The starting design was an antibody Fv directed at a bacterial 4-oxalocrotonate tautomerase-like domain-containing protein. It sat with its heavy chain along a target helix and its light chain over the loop that follows.

Target sequence: MPHVIVKLYPGRSEQQKQALAKALTEAVMHTLNSAEDSVSVGIEDVAANDWTAKVYGPDIVDKAATIYKKPGYEPQ

Starting design: VH: QVQLVQSGAEVKKPGSSVKVSCKASGGTLYNYAVSWVRQAPGQGLEWMGGILPIIDVANYAQKFQGRVTITADESTSTAYMELSSLRSEDTAVYYCARKEGLLPGEPLSVIWGQGTMVTVSS VL: DIQMTQSPSTLSASVGDRVTITCRASQSISSYLAWYQQKPGKAPKLLIYKASNLQSGVPSRFSGSGSGTEFTLTISSLQPDDFATYYCQQYLKVHPTFGGGTKVEIK

Folding the sequences together gives this model.
Amino acid sequence: MPHVIVKLYPGRSEQQKQALAKALTEAVMHTLNSAEDSVSVGIEDVAANDWTAKVYGPDIVDKAATIYKKPGYEPQ
Amino acid sequence: QVQLVQSGAEVKKPGSSVKVSCKASGGTLYNYAVSWVRQAPGQGLEWMGGILPIIDVANYAQKFQGRVTITADESTSTAYMELSSLRSEDTAVYYCARKEGLLPGEPLSVIWGQGTMVTVSS
Amino acid sequence: DIQMTQSPSTLSASVGDRVTITCRASQSISSYLAWYQQKPGKAPKLLIYKASNLQSGVPSRFSGSGSGTEFTLTISSLQPDDFATYYCQQYLKVHPTFGGGTKVEIK
């Protein structure tokens, strides 16, 4: 049951988010041979001021062993 | 008015390889799933594999794994299927088909190429 | 992979007959089943997608039903243009499979 979570800064339109969710679903299906119904995609806006505490720390640093593509930045 | 135009018929010897092209005219393949389906004389349709060019991910039927390679060139809107170690049983018409890049839960639309006859004989 | 068993393999019928073709999946495919029509020397033509949805331009005498593992294609009143071979295809995942085909011949 693949579940994809995207966290990003606010400001993207609902149309961009729908297009992203569809593209991620297609990618999971083609890469993992998953059924569409088994895939879910969540998209969550996170304020820039909260990024380090809510995303960079817990999802990237604390879970470094699960990171298959590293960020090219450091938090500010 | 998108059309899929395939390369011409080929006659091949056993043990050789064939590479069939499928060019989108009046459109693109980039963000669409492209499948290759073959049909031996008097036989049914057989899915060989496909590619989603935008992420460059190919999938193959187990029967063809190791013998088939499917690629796409976005600059020319062309997909390719290469089948190696040809045998007489590989004599067939080879079709490409472009599915809308839609999820299975959405309306399906399919455009087919005209087919390419590949004959494998000594 | 999901096997599709299509029956009958050949069907003789007259113009005006009601024709029913069955397709069975080796495991549940929900409603992700397509029906194609193919005439000699031509590429297949999509008739029905998602088990029961008629493709644009397909005559209303064609209908599909089923879900899970058992599916039917029905032609309510066979016309001369309908003598062809019909294939089901499951597309639950990116590895689709076709049924073996049903050739509809003139009686």

Heavy- and light-chain residues carry the prefixes H: and L:, target residues carry none, and numbering runs sequentially along each chain. All structures and outcomes here were computed, with each effect judged by comparing predicted interfaces rather than by measurement.

In CDR-H2, H:Leu52 and H:Val57 rested against His30, H:Asn59 hydrogen-bonded to its backbone, and H:Ile55 touched Ala27. In CDR-H3, H:Leu103 lay across Lys22, Thr25, Glu26 and Glu36, beside H:Pro104 on Met29 and Glu36. The backbone of H:Gly105 bonded to Glu36, and H:Glu106 formed a salt bridge with Lys22. CDR-L3, from L:Leu92 to L:His95, covered the loop of Asn33, Ser34 and Ala35, with L:Val94 also reaching Met29 and His30. L:Tyr32 of CDR-L1 packed against Asp37 and hydrogen-bonded to it. Each candidate was built on and compared with the best design so far, called the parent.

The first candidate combined H:p.Gly105Ser with L:p.His95Thr and ranked far higher than the start. H:Ser105 kept the backbone bond to Glu36 and added a hydrogen bond from its side chain. L:Thr95 hydrogen-bonded to Asn33, where histidine had only packed, and the backbone of L:Val94 engaged Asn33 too. H:Leu102 settled against Glu26, although H:Glu106 also came close to that like charge. Small hydroxyl side chains plausibly suited these polar partners, but the gain could not be divided between the swaps. Both were carried forward.

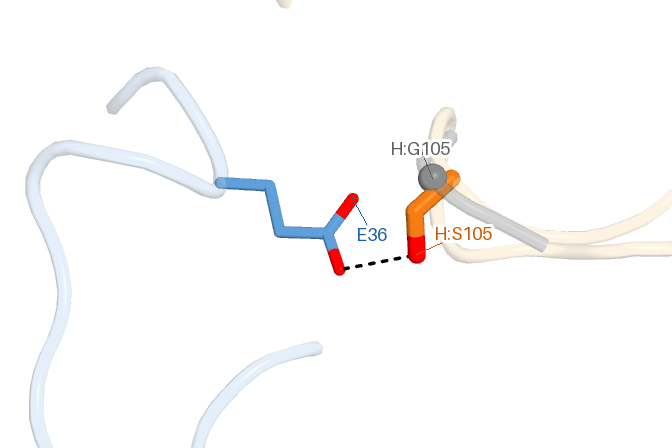
H:p.Gly105Ser beside Glu36, with the old side chain in gray, the new one in orange and target residues in blue. Here and below, any dashes link polar atoms that lie close in one sampled model; the text follows the consensus of the predictions, so the two can differ.

With L:p.Leu92Gly and L:p.Lys93Ser, the modelled interface deteriorated sharply. In the parent, L:Leu92 had touched Ala35 and L:Lys93 had stretched along Asn33, Ser34 and Ala35. The candidate could not be placed reliably on the target, so its contacts were unknown. Shortening both side chains may have left too little surface to cover the loop.

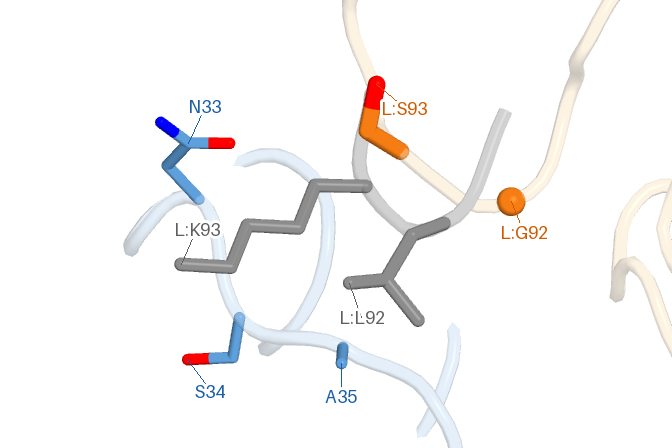
L:p.Leu92Gly and L:p.Lys93Ser with Asn33, Ser34 and Ala35.

H:p.Leu103Arg was predicted to be damaging. Leucine had nestled among Lys22, Thr25, Glu26 and Glu36, whereas arginine merely grazed Glu26. The nearby glutamates might seem to invite a positive charge, but the site appeared to prefer a compact hydrophobic group against the carbon portions of its side chains.

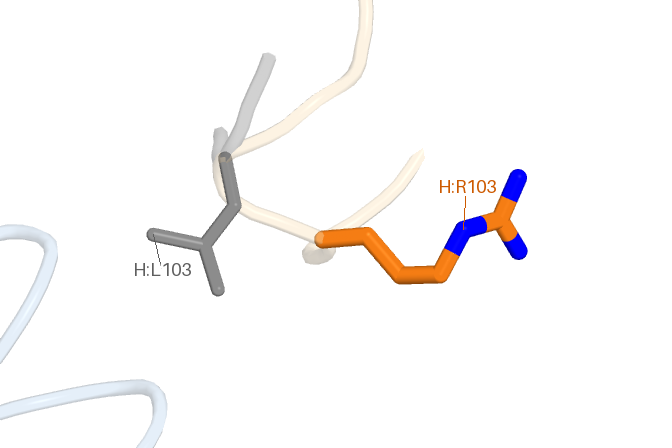
H:p.Leu103Arg, with the old binder laid onto the new pose and no target residue near enough to be drawn.

A candidate carrying H:p.Ser105Arg and L:p.Thr95Val ranked far below the parent. It removed the hydroxyls that had bonded to Glu36 and Asn33, and no dependable pose emerged. Valine has threonine's shape but no side-chain hydrogen bonding, and arginine may have been too long for the space serine occupied. Either could have caused the loss.

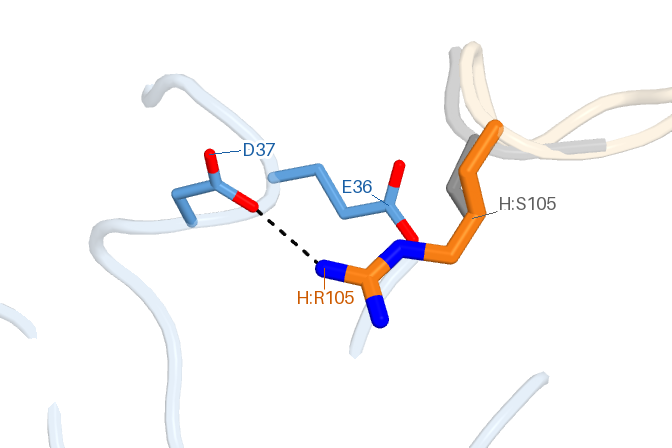
H:p.Ser105Arg near Glu36 and Asp37.

The modelled interface improved with H:p.Leu102Val. Leucine had touched only Glu26, while valine packed against Lys22 as well. H:Leu52 also reached Glu26, and H:Glu106 no longer sat close to that residue's negative charge. The shorter side chain probably let CDR-H3 seat better on the helix, and this candidate became the parent.

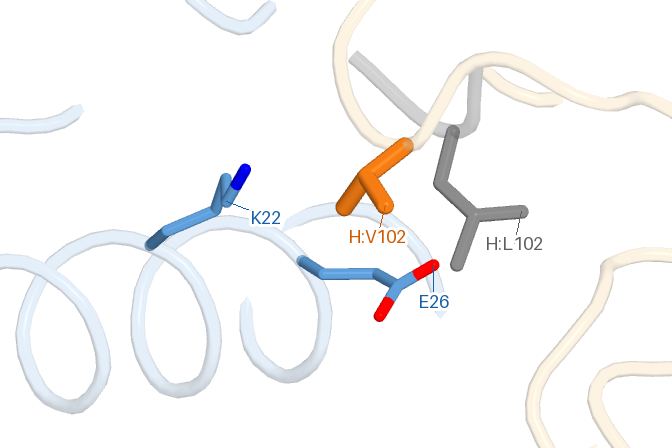
H:p.Leu102Val with Lys22 and Glu26.

Together, L:p.Leu92Asn and L:p.Pro96Tyr were predicted to be advantageous. L:Asn92 traded the leucine's packing on Ala35 for glancing contact with Met29, Ser34, Ala35 and Glu36, and neither proline nor tyrosine at L:96 touched the target consistently. The gains lay elsewhere: L:Ser30 hydrogen-bonded to Asp37, and L:Thr95 added packing against Asn33. This suggested an indirect effect on how the light-chain loops sat, though neither swap was tested alone. Both passed into the parent.

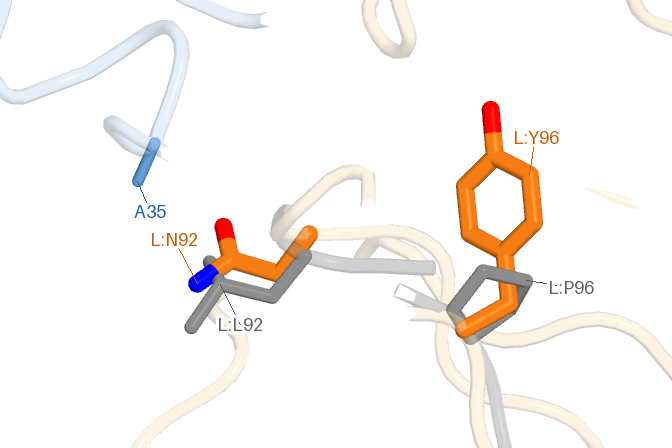
L:p.Leu92Asn and L:p.Pro96Tyr, shown with Ala35.

Pairing H:p.Val102Ile with L:p.Thr95Ser produced a candidate that ranked much lower. Isoleucine kept the valine's contacts with Lys22 and Glu26. Serine, however, lost the threonine's packing and hydrogen bonds at Asn33, and L:Val94 came away from Met29, His30 and its backbone bond to Asn33. The contacts pointed toward the light-chain swap without proving it responsible. Threonine's methyl group may have helped hold the hydroxyl in position.

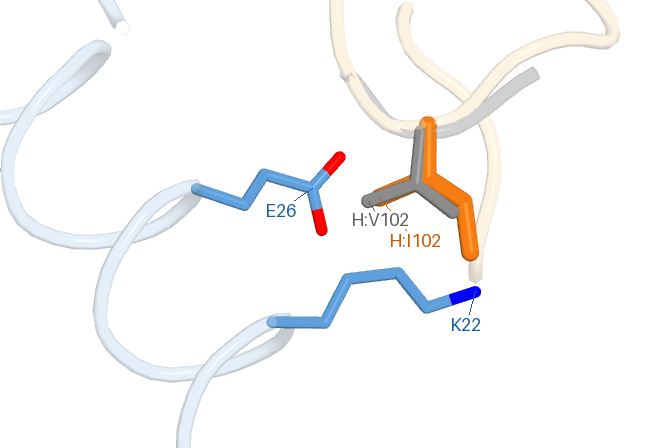
H:p.Val102Ile with Lys22 and Glu26.

H:p.Pro104Leu with L:p.Ser30Arg was predicted to be severely damaging. L:Arg30 replaced the serine's hydrogen bond to Asp37 with a salt bridge and packing. H:Leu104 made a backbone bond to Glu36 but lost the proline's packing there and on Met29. Around it, H:Val102 left Lys22, H:Leu103 left Glu26, and H:Ser105 lost its backbone bond to Glu36. Proline's ring may have held CDR-H3 in a shape worth more than the new salt bridge.

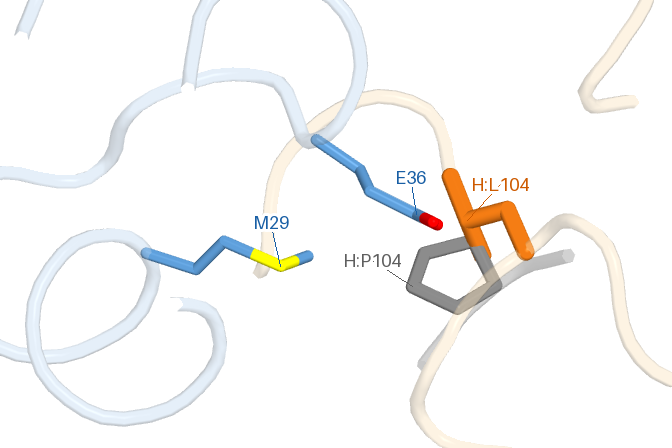
H:p.Pro104Leu with Met29 and Glu36.

The next candidate, H:p.Pro104Phe plus L:p.Lys93Asn, ranked well below the parent, by a large margin. Phenylalanine preserved the packing on Met29 and Glu36 and added a backbone bond to Glu36, while L:Asn93 kept Asn33 but fell short of Ala35. Packing was also lost between H:Leu103 and Glu26, H:Glu106 and Lys22, and L:Thr95 and Asn33. Both loops seemed to have loosened, so the loss could not be assigned to one swap.

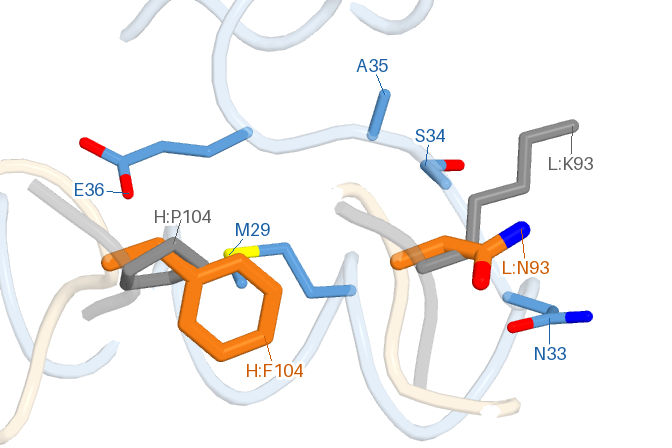
H:p.Pro104Phe and L:p.Lys93Asn with Met29, Asn33, Ser34, Ala35 and Glu36.

L:p.Tyr32Phe was predicted to be tolerated, leaving the ranking about level. Without the hydroxyl, the hydrogen bond to Asp37 disappeared, and the ring only brushed Glu36 and Asp37. That bond apparently contributed little, perhaps because L:Ser30 also served Asp37. The parent kept its tyrosine.

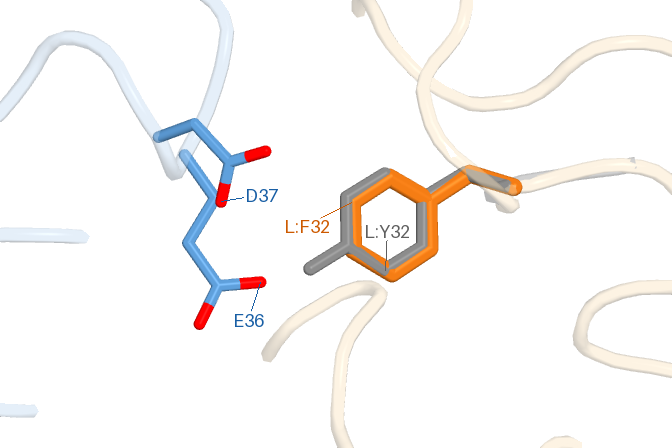
L:p.Tyr32Phe near Glu36 and Asp37.

Under H:p.Val57Thr and L:p.Ser30Tyr, the modelled interface deteriorated. Threonine still rested on His30, much as valine had, while L:Tyr30 leaned against Asp37 in place of the serine's hydrogen bond. The cost may have come from losing that bond, from putting a polar group against the histidine ring, or from both.

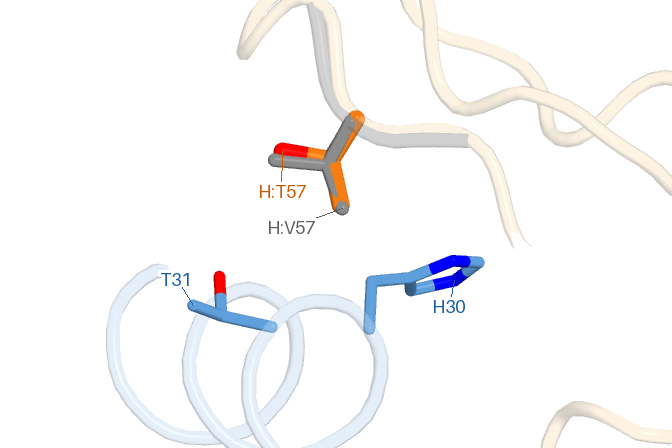
H:p.Val57Thr with His30 and Thr31.

The single swap H:p.Leu52Tyr ranked lower than the parent. Tyrosine retained the leucine's packing on Glu26 and His30 and even added a hydrogen bond to Glu26. The contacts therefore did not explain the result, although the larger ring may have fitted less comfortably.

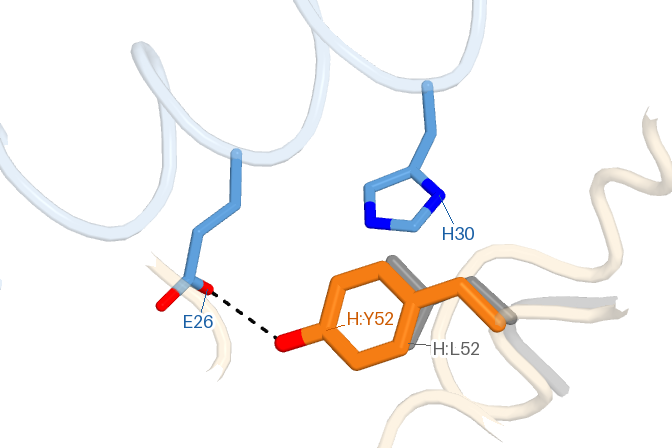
H:p.Leu52Tyr with Glu26 and His30.

A candidate with H:p.Pro104Ile and L:p.Val94Trp fell far down the ranking. In the parent, H:Pro104 and L:Val94 had both touched Met29, with the valine also meeting His30 and Asn33. After the swaps, no trustworthy binding pose was predicted. Tryptophan may have crowded this junction between the chains, and isoleucine lacked proline's restraint on the backbone.

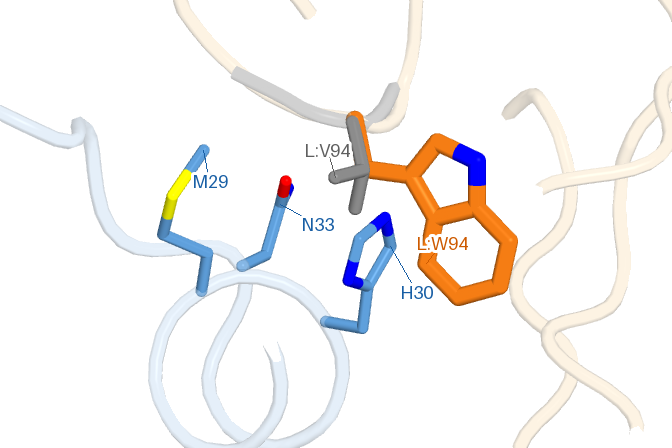
L:p.Val94Trp with Met29, His30 and Asn33.

Combining H:p.Val102Leu with L:p.Lys93Asn was predicted to be highly damaging. The restored leucine touched Glu26 but not Lys22, and H:Leu52 withdrew from Glu26, undoing the packing gained with valine. L:Asn93 again missed Ala35, and L:Thr95 again lost its packing on Asn33. Leucine had already ranked below valine at H:102, so it probably explained part of the drop. The repeated light-chain losses suggested that lysine's reach mattered too.

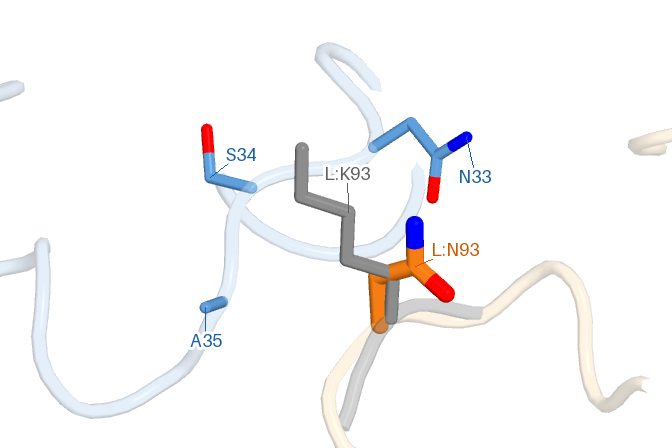
L:p.Lys93Asn with Asn33, Ser34 and Ala35.

H:p.Val102Asn together with L:p.Tyr32Leu ranked lower. Asparagine held on to Lys22 but not Glu26, and L:Leu32 had no lasting contact where tyrosine had engaged Asp37. L:Ser30 also lost its bond to Asp37, and H:Glu106 its packing on Lys22. Unlike the phenylalanine candidate, this one left Asp37 without either CDR-L1 partner, though the heavy-chain swap may have contributed to the decline.

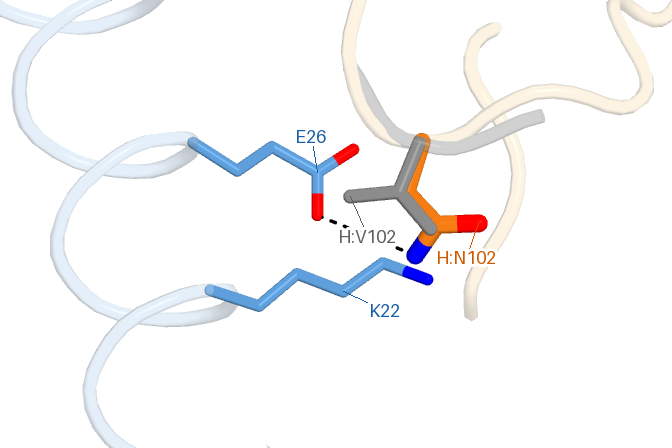
H:p.Val102Asn with Lys22 and Glu26.

On its own, L:p.Tyr32Lys made the modelled interface deteriorate steeply. Lysine formed salt bridges with Glu36 and Asp37 in place of the tyrosine's packing and hydrogen bond at Asp37. Such charge pairing looked favorable, and the contacts did not account for the loss. Given the tolerance of phenylalanine, the aromatic ring may have provided support that a flexible, charged chain could not.

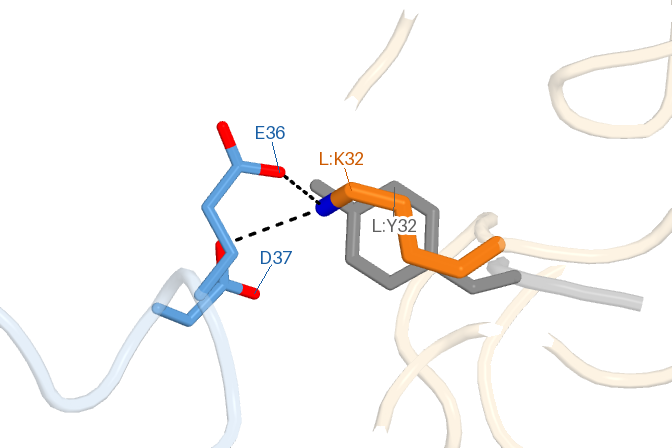
L:p.Tyr32Lys with Glu36 and Asp37.

The candidate bearing H:p.Leu103Asp and H:p.Glu106Trp ranked far lower. H:Asp103 took over the salt bridge to Lys22 but gave up Thr25, Glu26 and Glu36, and H:Trp106 found no stable contact. CDR-H3 appeared to shift: H:Lys99 paired with Glu26, H:Pro104 met Lys22, and H:Val102 moved from Lys22 and Glu26 to Ala23. H:Leu52 also left Glu26. The new charge pairs apparently could not make up for the lost packing.

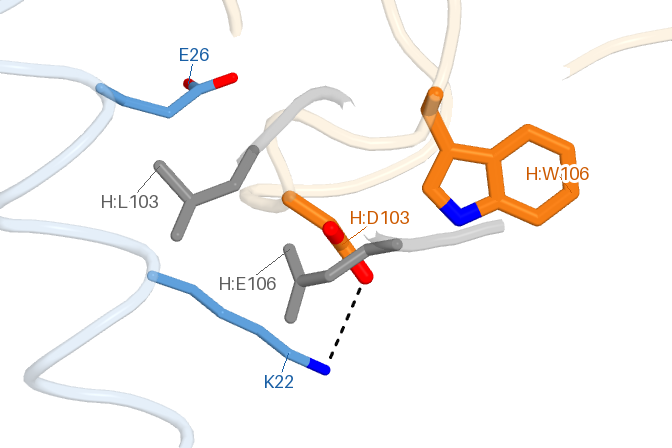
H:p.Leu103Asp and H:p.Glu106Trp with Lys22 and Glu26, the old binder laid onto the new pose.

For H:p.Leu52Thr with H:p.Leu103Ala, the prediction was one of heavy damage. The leucines had flanked Glu26, with H:Leu52 extending to His30 and H:Leu103 to Lys22, Thr25 and Glu36. With both shortened, the complex had no convincing pose, probably because too much hydrophobic cover had been removed from the helix.

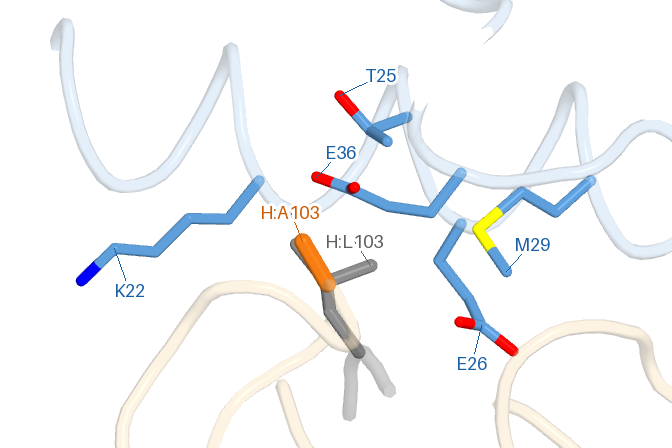
H:p.Leu103Ala with Lys22, Thr25, Glu26, Met29 and Glu36.

The best design overall carried H:p.Leu102Val, H:p.Gly105Ser, L:p.Leu92Asn, L:p.His95Thr and L:p.Pro96Tyr. It ranked far higher than the start, and its interface was predicted with confidence.

Final design: VH: QVQLVQSGAEVKKPGSSVKVSCKASGGTLYNYAVSWVRQAPGQGLEWMGGILPIIDVANYAQKFQGRVTITADESTSTAYMELSSLRSEDTAVYYCARKEGVLPSEPLSVIWGQGTMVTVSS VL: DIQMTQSPSTLSASVGDRVTITCRASQSISSYLAWYQQKPGKAPKLLIYKASNLQSGVPSRFSGSGSGTEFTLTISSLQPDDFATYYCQQYNKVTYTFGGGTKVEIK

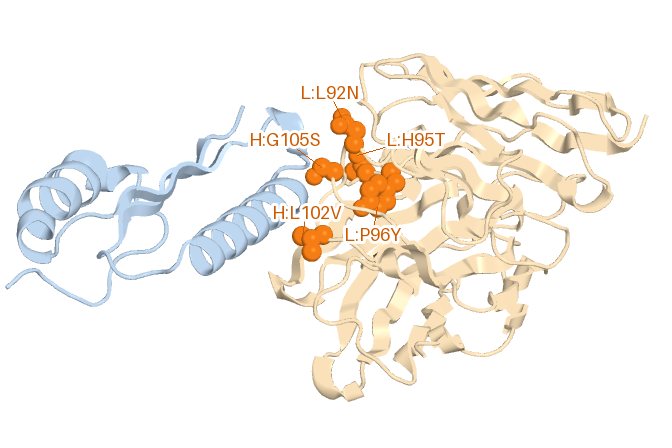
The whole final complex, with the target in pale blue, the binder in pale orange and the side chains that differ from the start as orange spheres.

Along the target's helix, the predictions favored modestly sized hydrophobic side chains, despite the charges there. These were valine at H:102 on Lys22 and Glu26, leucine at H:103 spanning those residues, Thr25 and Glu36, and leucine at H:52 on Glu26 and His30. H:Pro104 and L:Val94 met at Met29, H:Glu106 paired with Lys22, and H:Ile55, H:Val57 and H:Asn59 completed the contact around Ala27 and His30.

Toward the loop and the acidic residues after it, the predictions favored small hydrogen-bonding groups: threonine at L:95 for Asn33, serine at H:105 for Glu36 and serine at L:30 for Asp37. They also favored the long lysine at L:93 and an aromatic ring at L:32, whose hydroxyl was dispensable. L:Asn92 and L:Tyr96 helped as a pair, apparently indirectly. Much of this evidence came from paired swaps, so it was firmest at H:52, H:102, H:103 and L:32, where single swaps were tested.

The predictions argued against adding positive charge simply to match this acidic surface, since every candidate that introduced arginine or lysine ranked lower, even when salt bridges formed. They also disfavored candidates that replaced H:Pro104, enlarged H:Leu52 or L:Val94, or shortened H:Leu103 or L:Lys93. An added hydrogen bond or salt bridge was no guarantee of a better predicted interface, and the design ranked best when small polar groups complemented packing that stayed intact.